# Side-chain swaps in a nanobody against a Rop-like protein

The surface this nanobody covers is a stretch of helices on a Rop-like protein from Verrucomicrobiota, where basic side chains and histidines lie among nonpolar ones. All structures are computed, and each change in binding reflects how a structure prediction model rates that variant's interface, with nothing measured.

Target sequence: MDRPAAIAQIREAAKNIALQFMKIHPALPGLNDAETMGDCIKALHEMTVQIEIIKKKVGKLERQDDSTIL

Starting nanobody (126 residues): EVQLLESGGGLVQAGDSLRLSCAASGRSISDYAMGWFRQAPGKEREFVAAIDSDGDVTYYADSVKGRFTISRDNAKNTVYLQMNSLKPEDTAIYYCAAAKYFLLFLDGNLDAMDYWGQGTQVTVSS

Structure prediction before any mutation:
């Protein structure tokens, strides 16, 4: 797998992960336990930040490759 | 610092379409999730739609799903809201907002937005 294909695969996977977070978030009020819901919301935010970091890192690498191609 | 300016509002009849634009200046919105809120007279500001920084993930309030489409053009530093099949209930001031990531729009916490636009009026007559 070359680098452009790897970047595309990582970005697609990151999108799919974000879509799953959107399924978790609306279900949390149904737990009917404020402490658990709050803890899960914090965890969702932390995971979202990490996914955005992955997307930014591969995007930076892609831009570097584009600027070195002749 | 980002400055957001909405445009494209106006007076239309029920069933009509409008496209709102949110032009950003100061810096690129490519690192921000973007969204639209609206506030009808005498009501609280409510979420309408959001789009992530890449444009890959969108989320809509149930009341507009299927009728409104959010999009973005990062090269033009602009976010759009295509509003079709407008109803009198859609009458409101529409606000553009920016946040660090898309999940903040789902929380319903208006204070989590980093930037707000000044708003554009949409009026839908019956």
């Amino acid at each position: 797998m070359d680098r452009p294909a790897a970047i595309a695969q990582i970005r697609e996977a990151a999108k799919n992960i974000a879509l799953q977070f959107m399924k978790i978030h609306p279900a949390l009020p149904g737990l009917n336990d404020a402490e658990t819901m709050g803890d899960c919301i914090k965890a969702l935010h932390e995971m979202t930040v990490q996914i955005e970091i992955i997307k930014k890192k591969v995007g930076k690498l892609e831009r570097q490759d584009d600027s070195t191609i002749l | 610092e980002v400055q957001l300016l909405e445009s494209g509002g106006g007076l239309v009849q029920a069933g009509d379409s409008l496209r709102l634009s949110c032009a950003a200046s100061g810096r690129s919105i490519s690192d921000y999730a973007m969204g639209w809120f609206r506030q009808a007279p005498g009501k609280e500001r409510e979420f309408v739609a959001a789009i992530d920084s890449d444009g890959d993930v969108t989320y809509y309030a149930d009341s507009v799903k299927g009728r409104f489409t959010i999009s973005r053009d990062n090269a033009k530093n602009t976010v759009y809201l295509q509003m079709n099949s407008l109803k009198p209930e859609d009458t409101a001031i529409y606000y553009c907002a920016a946040a660090k990531y898309f999940l903040l729009f789902l929380d319903g916490n208006l204070d989590a937005m980093d930037y707000w636009g000044q708003g554009t009026q949409v009026t839908v007559s019956s």

Residues are numbered sequentially along each chain, without an antibody numbering scheme. At the start, the binder's CDR2 loop lies against the target's Arg11, Lys15, Leu19, Met22 and Lys55, while CDR3 covers Ala18, Met22, His25 and the stretch from Leu44 to Val49. A script chooses the swaps, and each mutant is compared with its parent, the best design up to that point.

## CDR3 and the target's histidines

The first mutant has phenylalanine in place of the binder's Leu103, which nestles against the target's His25, Leu44 and His45. It underperforms the parent in silico. The model cannot place it reliably, so its contacts are unknown, but a rigid ring may fit this spot less well than a branched aliphatic chain. Leu103 stays.

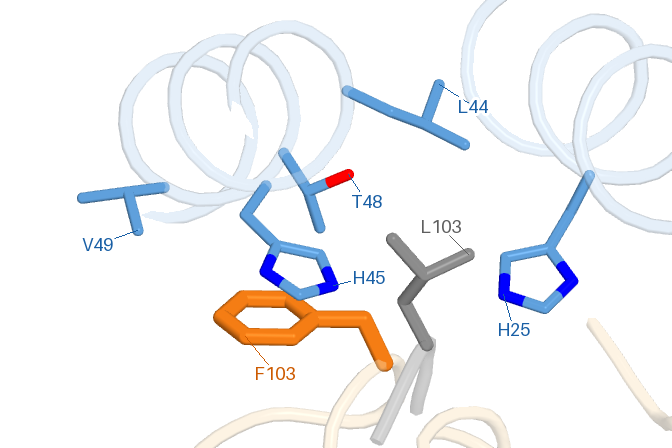
Phenylalanine in place of Leu103 near His25, Leu44 and His45, with the old side chain gray, the new one orange and target residues blue. Each close-up shows one of several predicted models, with close polar atoms joined by dashes; the description keeps to bonds found in a majority of the models.

Next comes leucine in place of Phe102, whose ring touches the target's Ala18 and Met22. This mutant outperforms the parent in silico and replaces it. Leu102 keeps the contact with Met22 and gives up Ala18, while the binder's Asp107 gains packing against the target's His45. The smaller side chain may let the loop settle more comfortably.

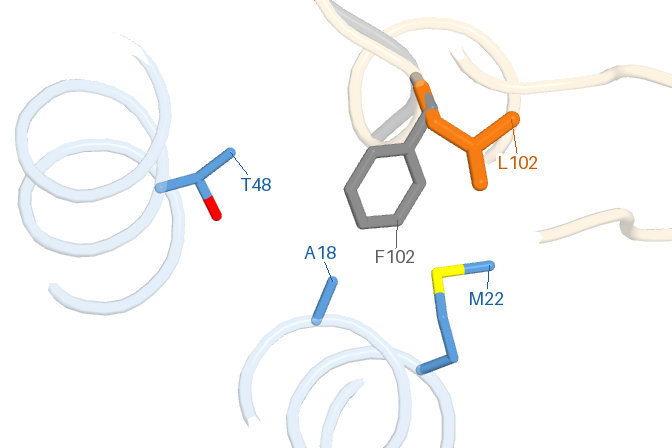
Leucine in place of Phe102, with the target's Ala18, Met22 and Thr48.

A double mutant carries phenylalanine in place of Tyr101 and glutamine in place of Asp107. In the parent, Tyr101 hydrogen-bonds to the target's His45 and lies across Thr48, Val49 and Glu52, and Asp107 hydrogen-bonds to His25 and His45. The pair underperforms by a wide margin in silico and is dropped. No dependable binding mode emerges. Removing a hydroxyl and a negative charge could disrupt the bonding around the histidines, though neither swap can be blamed individually.

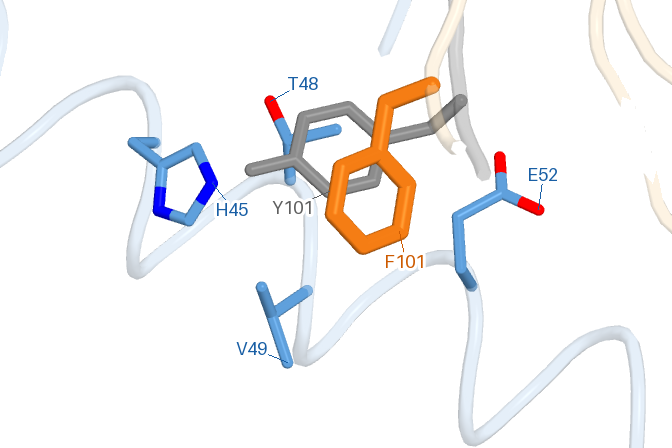
Phenylalanine in place of Tyr101, with the target's His45, Thr48, Val49 and Glu52.

The binder's Leu106 rests against the target's Met22 and His25. With phenylalanine in its place, the mutant greatly underperforms in silico, and the leucine is retained. The predicted arrangement is too uncertain to show contacts, so crowding by the ring is only a possible explanation.

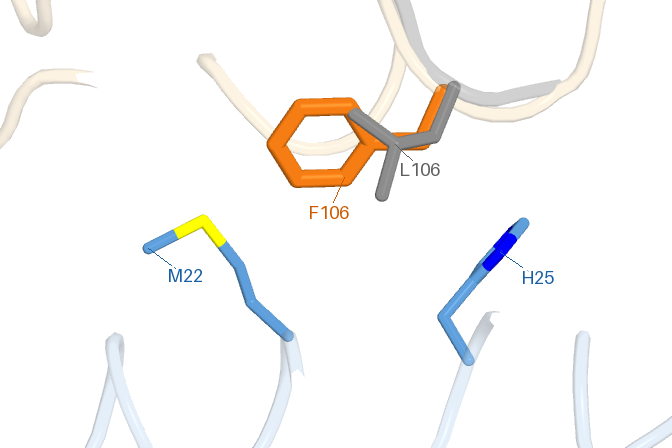
Phenylalanine in place of Leu106, beside the target's Met22 and His25.

## CDR2 and the basic patch

The next swap is tryptophan in place of Asp54, which forms a salt bridge with the target's Lys55. In silico the mutant far outperforms the parent, and it is carried forward. Trp54 lies against the target's Arg11 and Lys55 and makes a backbone hydrogen bond to Arg11. Nearby, the binder's Ser53 now hydrogen-bonds to Lys55 and its Asp56 forms a salt bridge with Arg11, although Val57 leaves the target's Leu19 and Asp107 loses its packing against His45.

Arginine and lysine have long hydrocarbon stems that a broad ring can cover. The likely gain is that tryptophan buries this surface while its neighbours attend to the charged tips.

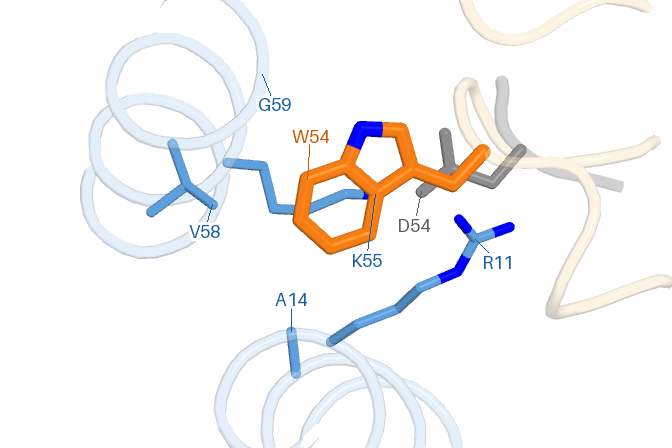
Tryptophan in place of Asp54, among the target's Arg11, Ala14, Lys55 and Val58.

## CDR3 around His45

Phenylalanine in place of Leu103 is tried again, now alongside Leu102 and Trp54, with the leucine still touching the target's His25, Leu44 and His45. The mutant underperforms heavily in silico and is set aside. Phe103 reaches Leu44 and His45 but not His25, and the binder's Val57 loses the target's Met22. Both tests suggest that leucine's shape suits this site better than a ring does.

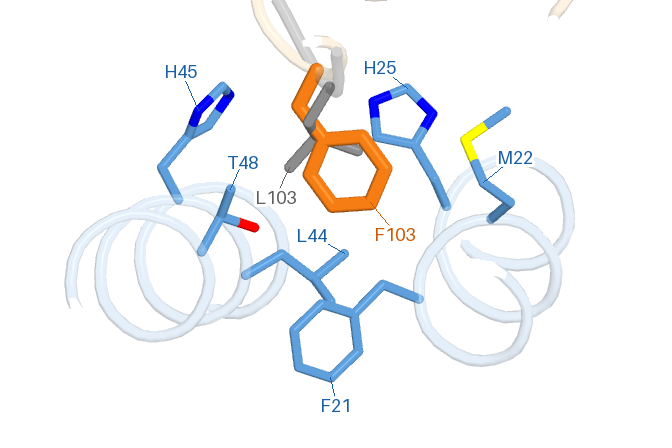
Phenylalanine in place of Leu103, with the target's Met22, His25, Leu44 and His45.

Another mutant has glutamate in place of Asp107, the hydrogen-bond partner of the target's His25 and His45. It performs about level with the parent in silico, so aspartate remains. Glu107 preserves both bonds and leans against both histidines, while the binder's Leu104 loses its hold on His45. The position apparently accepts a carboxylate at either length.

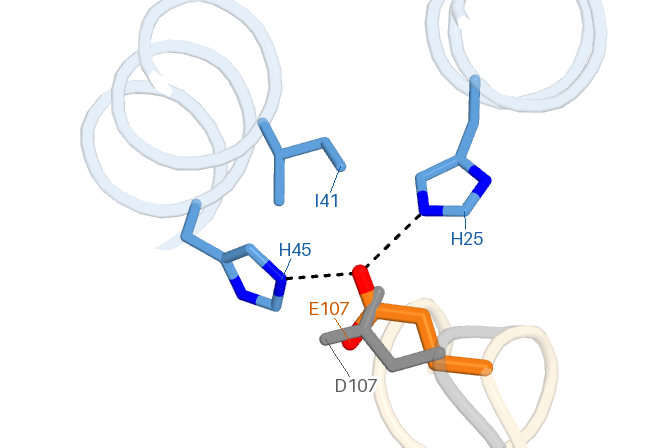
Glutamate in place of Asp107, with the target's His25, Ile41 and His45.

Glutamate in place of Asp107 is then combined with tyrosine in place of Leu104, which sits against the target's His45. Together they sharply underperform in silico, and neither is kept. Glu107 still bonds to both histidines, but Tyr104 only grazes His45, and the binder's Tyr101 loses both its hydrogen bond and its packing there. Since glutamate alone is neutral, suspicion falls on the tyrosine.

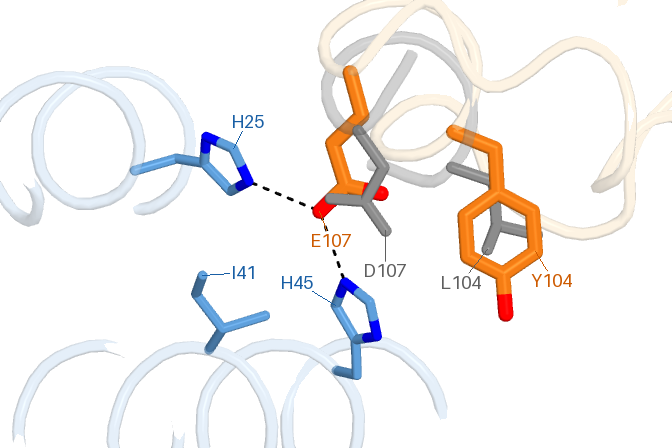
Glutamate in place of Asp107 and tyrosine in place of Leu104, near the target's His25, Ile41 and His45.

Tyrosine in place of Leu104 is also tested alone, changing only that neighbour of the target's His45. This mutant, too, greatly underperforms in silico and is discarded. Tyr104 again makes scant contact, Tyr101 again comes away from His45, and the binder's Asp56 loses packing against the target's Arg11. The tyrosine is thus enough to cause the loss, probably by disturbing how the loop fits around His45.

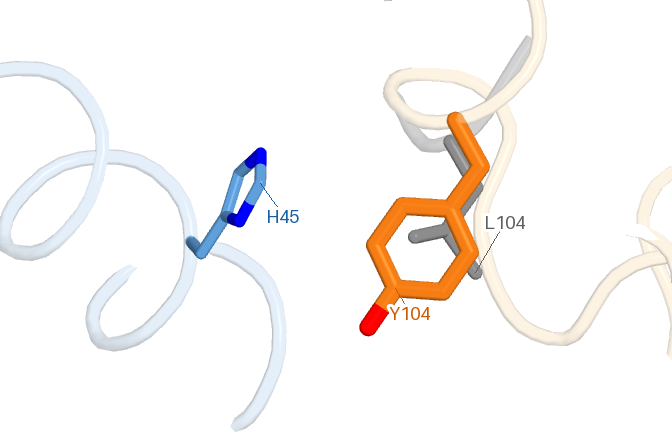
Tyrosine in place of Leu104, beside the target's His45.

The following mutant has arginine in place of Tyr101, which bonds to the target's His45 and covers it along with Thr48, Val49 and Glu52. The result is severe underperformance in silico, and tyrosine stays. Arg101 hydrogen-bonds to His45 and Thr48 and touches Val49 and Glu52, yet no longer packs against His45. Hydrogen bonding seems unable to make up for the missing ring, and a positive charge may be unwelcome beside the histidine.

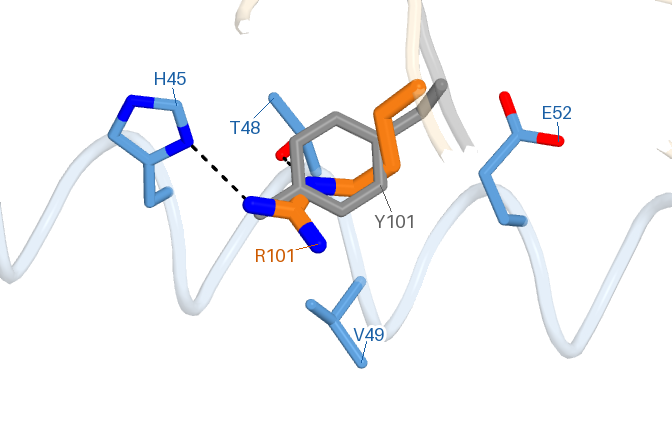
Arginine in place of Tyr101, with the target's His45, Thr48, Val49 and Glu52.

Glutamine in place of Tyr101 puts a neutral polar group at the same site over His45, Thr48, Val49 and Glu52. It underperforms the parent by a large margin in silico and is not adopted. Gln101 touches only Thr48, and the binder's Leu104 slips off His45, although Val57 regains the target's Leu19. The variants at position 101 are consistent with a need for both a flat ring and a hydrogen-bonding tip.

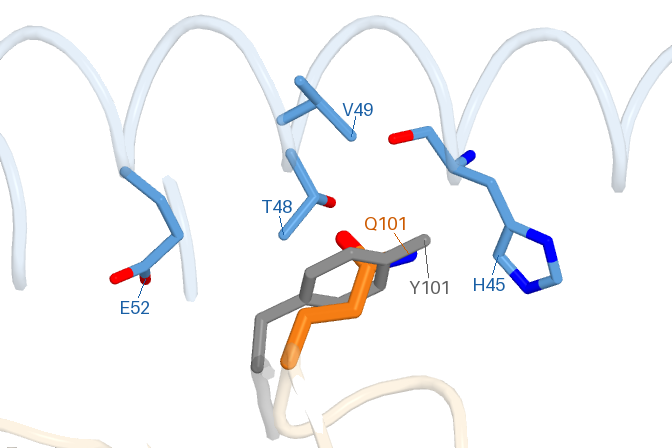
Glutamine in place of Tyr101, with the target's His45, Thr48, Val49 and Glu52.

## CDR2 and the loops beside it

In CDR2, tyrosine in place of Ser53 replaces a residue that hydrogen-bonds to the target's Lys55. In silico this mutant markedly underperforms, leaving the parent unchanged. Tyr53 lies against Lys55 and bonds to the target's Glu52 instead, while the binder's Asp56 loses packing against Arg11. A stiff ring next to Trp54 may shift the loop, though the contacts do not clearly explain so large a loss.

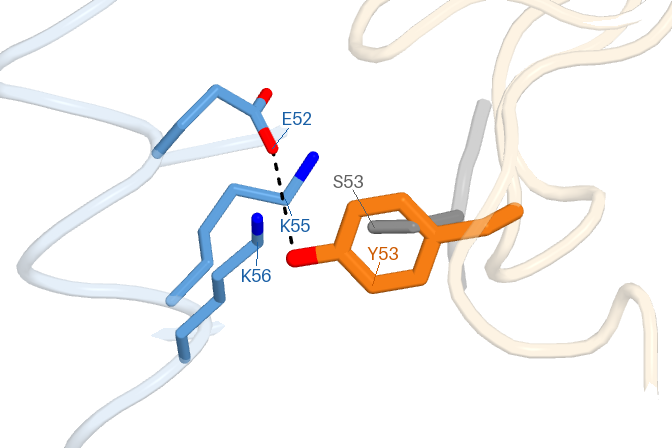
Tyrosine in place of Ser53, with the target's Glu52, Lys55 and Lys56.

In CDR3, alanine in place of Leu104 shortens the side chain that meets the target's His45. The mutant strongly underperforms in silico, so leucine is kept. Ala104 has no consistent contact with the target, although the binder's Val57 picks up Leu19. Alanine is presumably too short to reach the histidine or brace the loop.

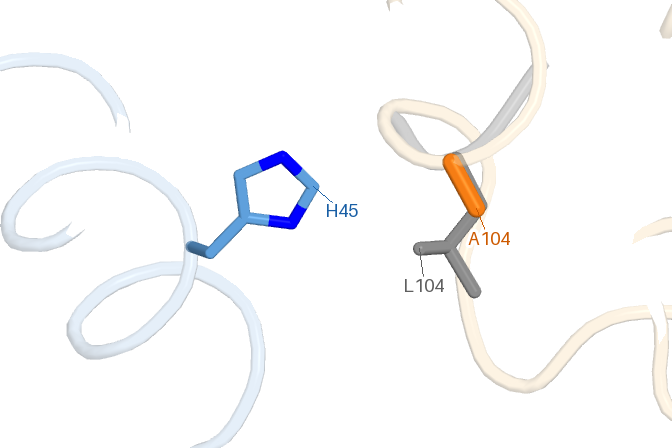
Alanine in place of Leu104, near the target's His45.

The next mutant pairs asparagine in place of Ser30, a CDR1 residue that just brushes the target's Arg63, with methionine in place of Ser53, which hydrogen-bonds to Lys55. It outperforms the parent in silico, and both swaps are carried forward. Asn30 rests against Arg63, and Met53 lies along the target's Lys55 and Lys56. The binder's Asp31 also gains a salt bridge with Arg63, and Leu103 reaches the target's Thr48. Flexible methionine may follow the lysine stems more easily than tyrosine, and CDR1 widens the interface, but the credit cannot be divided between the swaps.

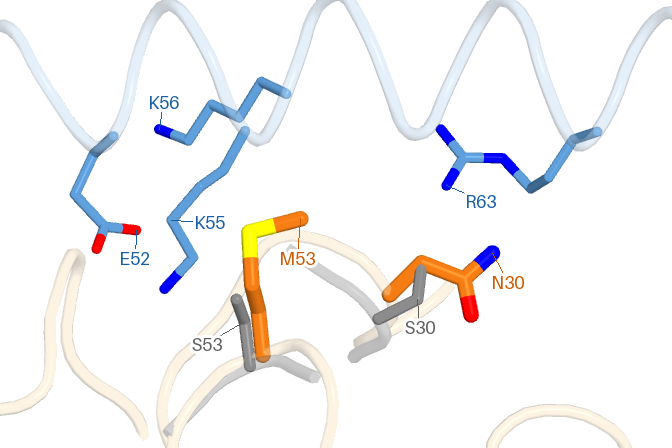
Methionine in place of Ser53 and asparagine in place of Ser30, with the target's Glu52, Lys55, Lys56 and Arg63.

On this parent, phenylalanine in place of Leu104 again alters the contact with the target's His45. The mutant underperforms badly in silico and is dropped. The model gives it no trustworthy placement. With alanine and both aromatic residues faring poorly, the site appears to need leucine's intermediate size and shape.

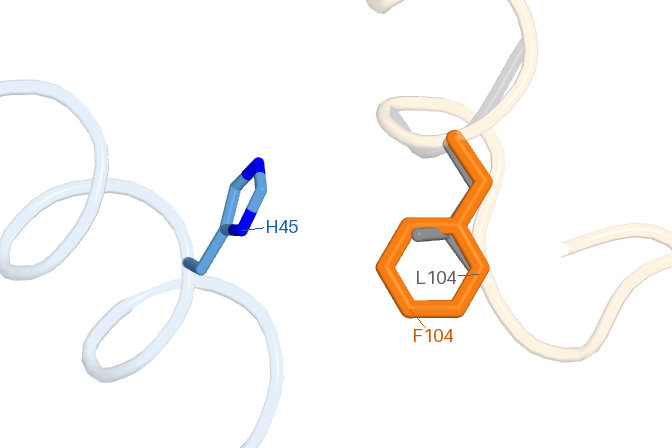
Phenylalanine in place of Leu104, beside the target's His45.

Aspartate in place of Trp54 restores the starting residue where the tryptophan now covers the target's Arg11, Lys55 and Val58 and bonds to Arg11 through its backbone. This reversion far underperforms the parent in silico, and tryptophan stays. The salt bridge with Lys55 returns, and the binder's Val57 and Leu102 regain the target's Leu19 and Met22, respectively. However, the binder's Asn30 and Asp31 both leave Arg63, and Asp31 leaves Lys56. Trp54 therefore seems to help hold CDR1 against the target as well as covering its own patch.

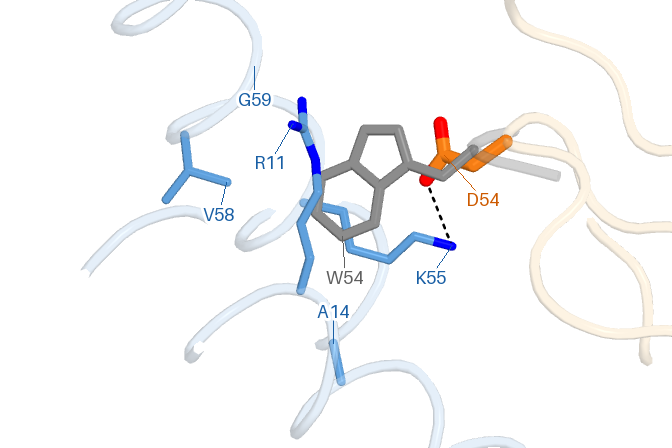
Aspartate in place of Trp54, among the target's Arg11, Ala14, Lys55 and Val58.

Aspartate in place of Thr58 changes a CDR2 residue that has only glancing contact with the target's Met22. Mutant and parent are about even in silico, and threonine is retained. Asp58 is just as peripheral, which probably explains why the added charge matters little.

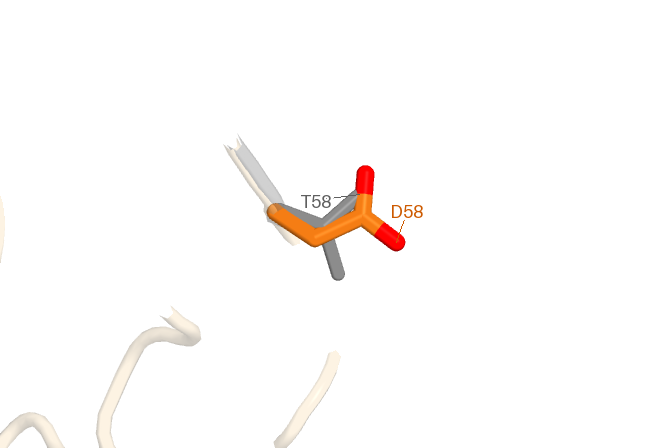
Aspartate in place of Thr58, with no target residue close enough to be drawn.

## The interface as a whole

The best design carries asparagine in place of Ser30, methionine in place of Ser53, tryptophan in place of Asp54 and leucine in place of Phe102. It far outperforms the starting nanobody in silico, and its interface is predicted with confidence.

Final sequence: EVQLLESGGGLVQAGDSLRLSCAASGRSINDYAMGWFRQAPGKEREFVAAIDMWGDVTYYADSVKGRFTISRDNAKNTVYLQMNSLKPEDTAIYYCAAAKYLLLFLDGNLDAMDYWGQGTQVTVSS

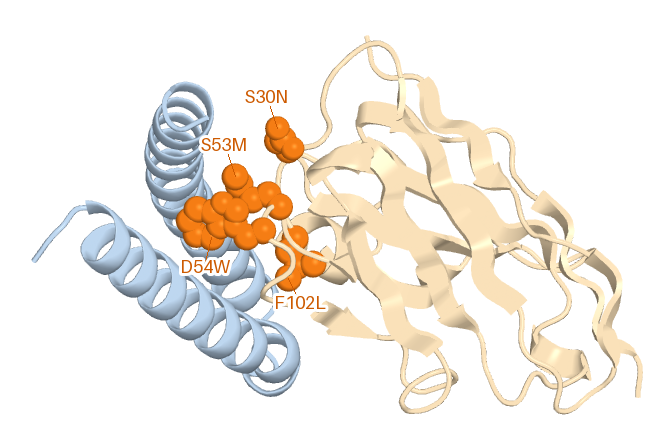
The final complex, with the target pale blue, the binder pale orange and side chains that differ from the start as orange spheres.

On the target's basic patch, the predictions favor covering the side-chain stems while keeping acidic partners nearby. The binder's Trp54, against Arg11, Lys55 and Val58, has the clearest support, since both adding and removing it have large effects. Met53 and Asn30 are favored as a pair, extending the interface to the target's Lys56 and Arg63. The binder's Asp31, Asp52 and Asp56 form modelled salt bridges with Arg63, Lys55 and Arg11, respectively, though none is tested by a swap.

Around the target's His25 and His45, the predictions favor tyrosine at binder position 101, leucines at 103, 104 and 106, and either aspartate or glutamate at 107. Leucine is also preferred to phenylalanine at 102, although it has no steady target contact in the final model, and position 58 accepts threonine or aspartate. The swaps to avoid, by these predictions, are aromatic rings at 103, 104 and 106, alanine at 104, arginine or glutamine at 101, tyrosine at 53 and aspartate at 54.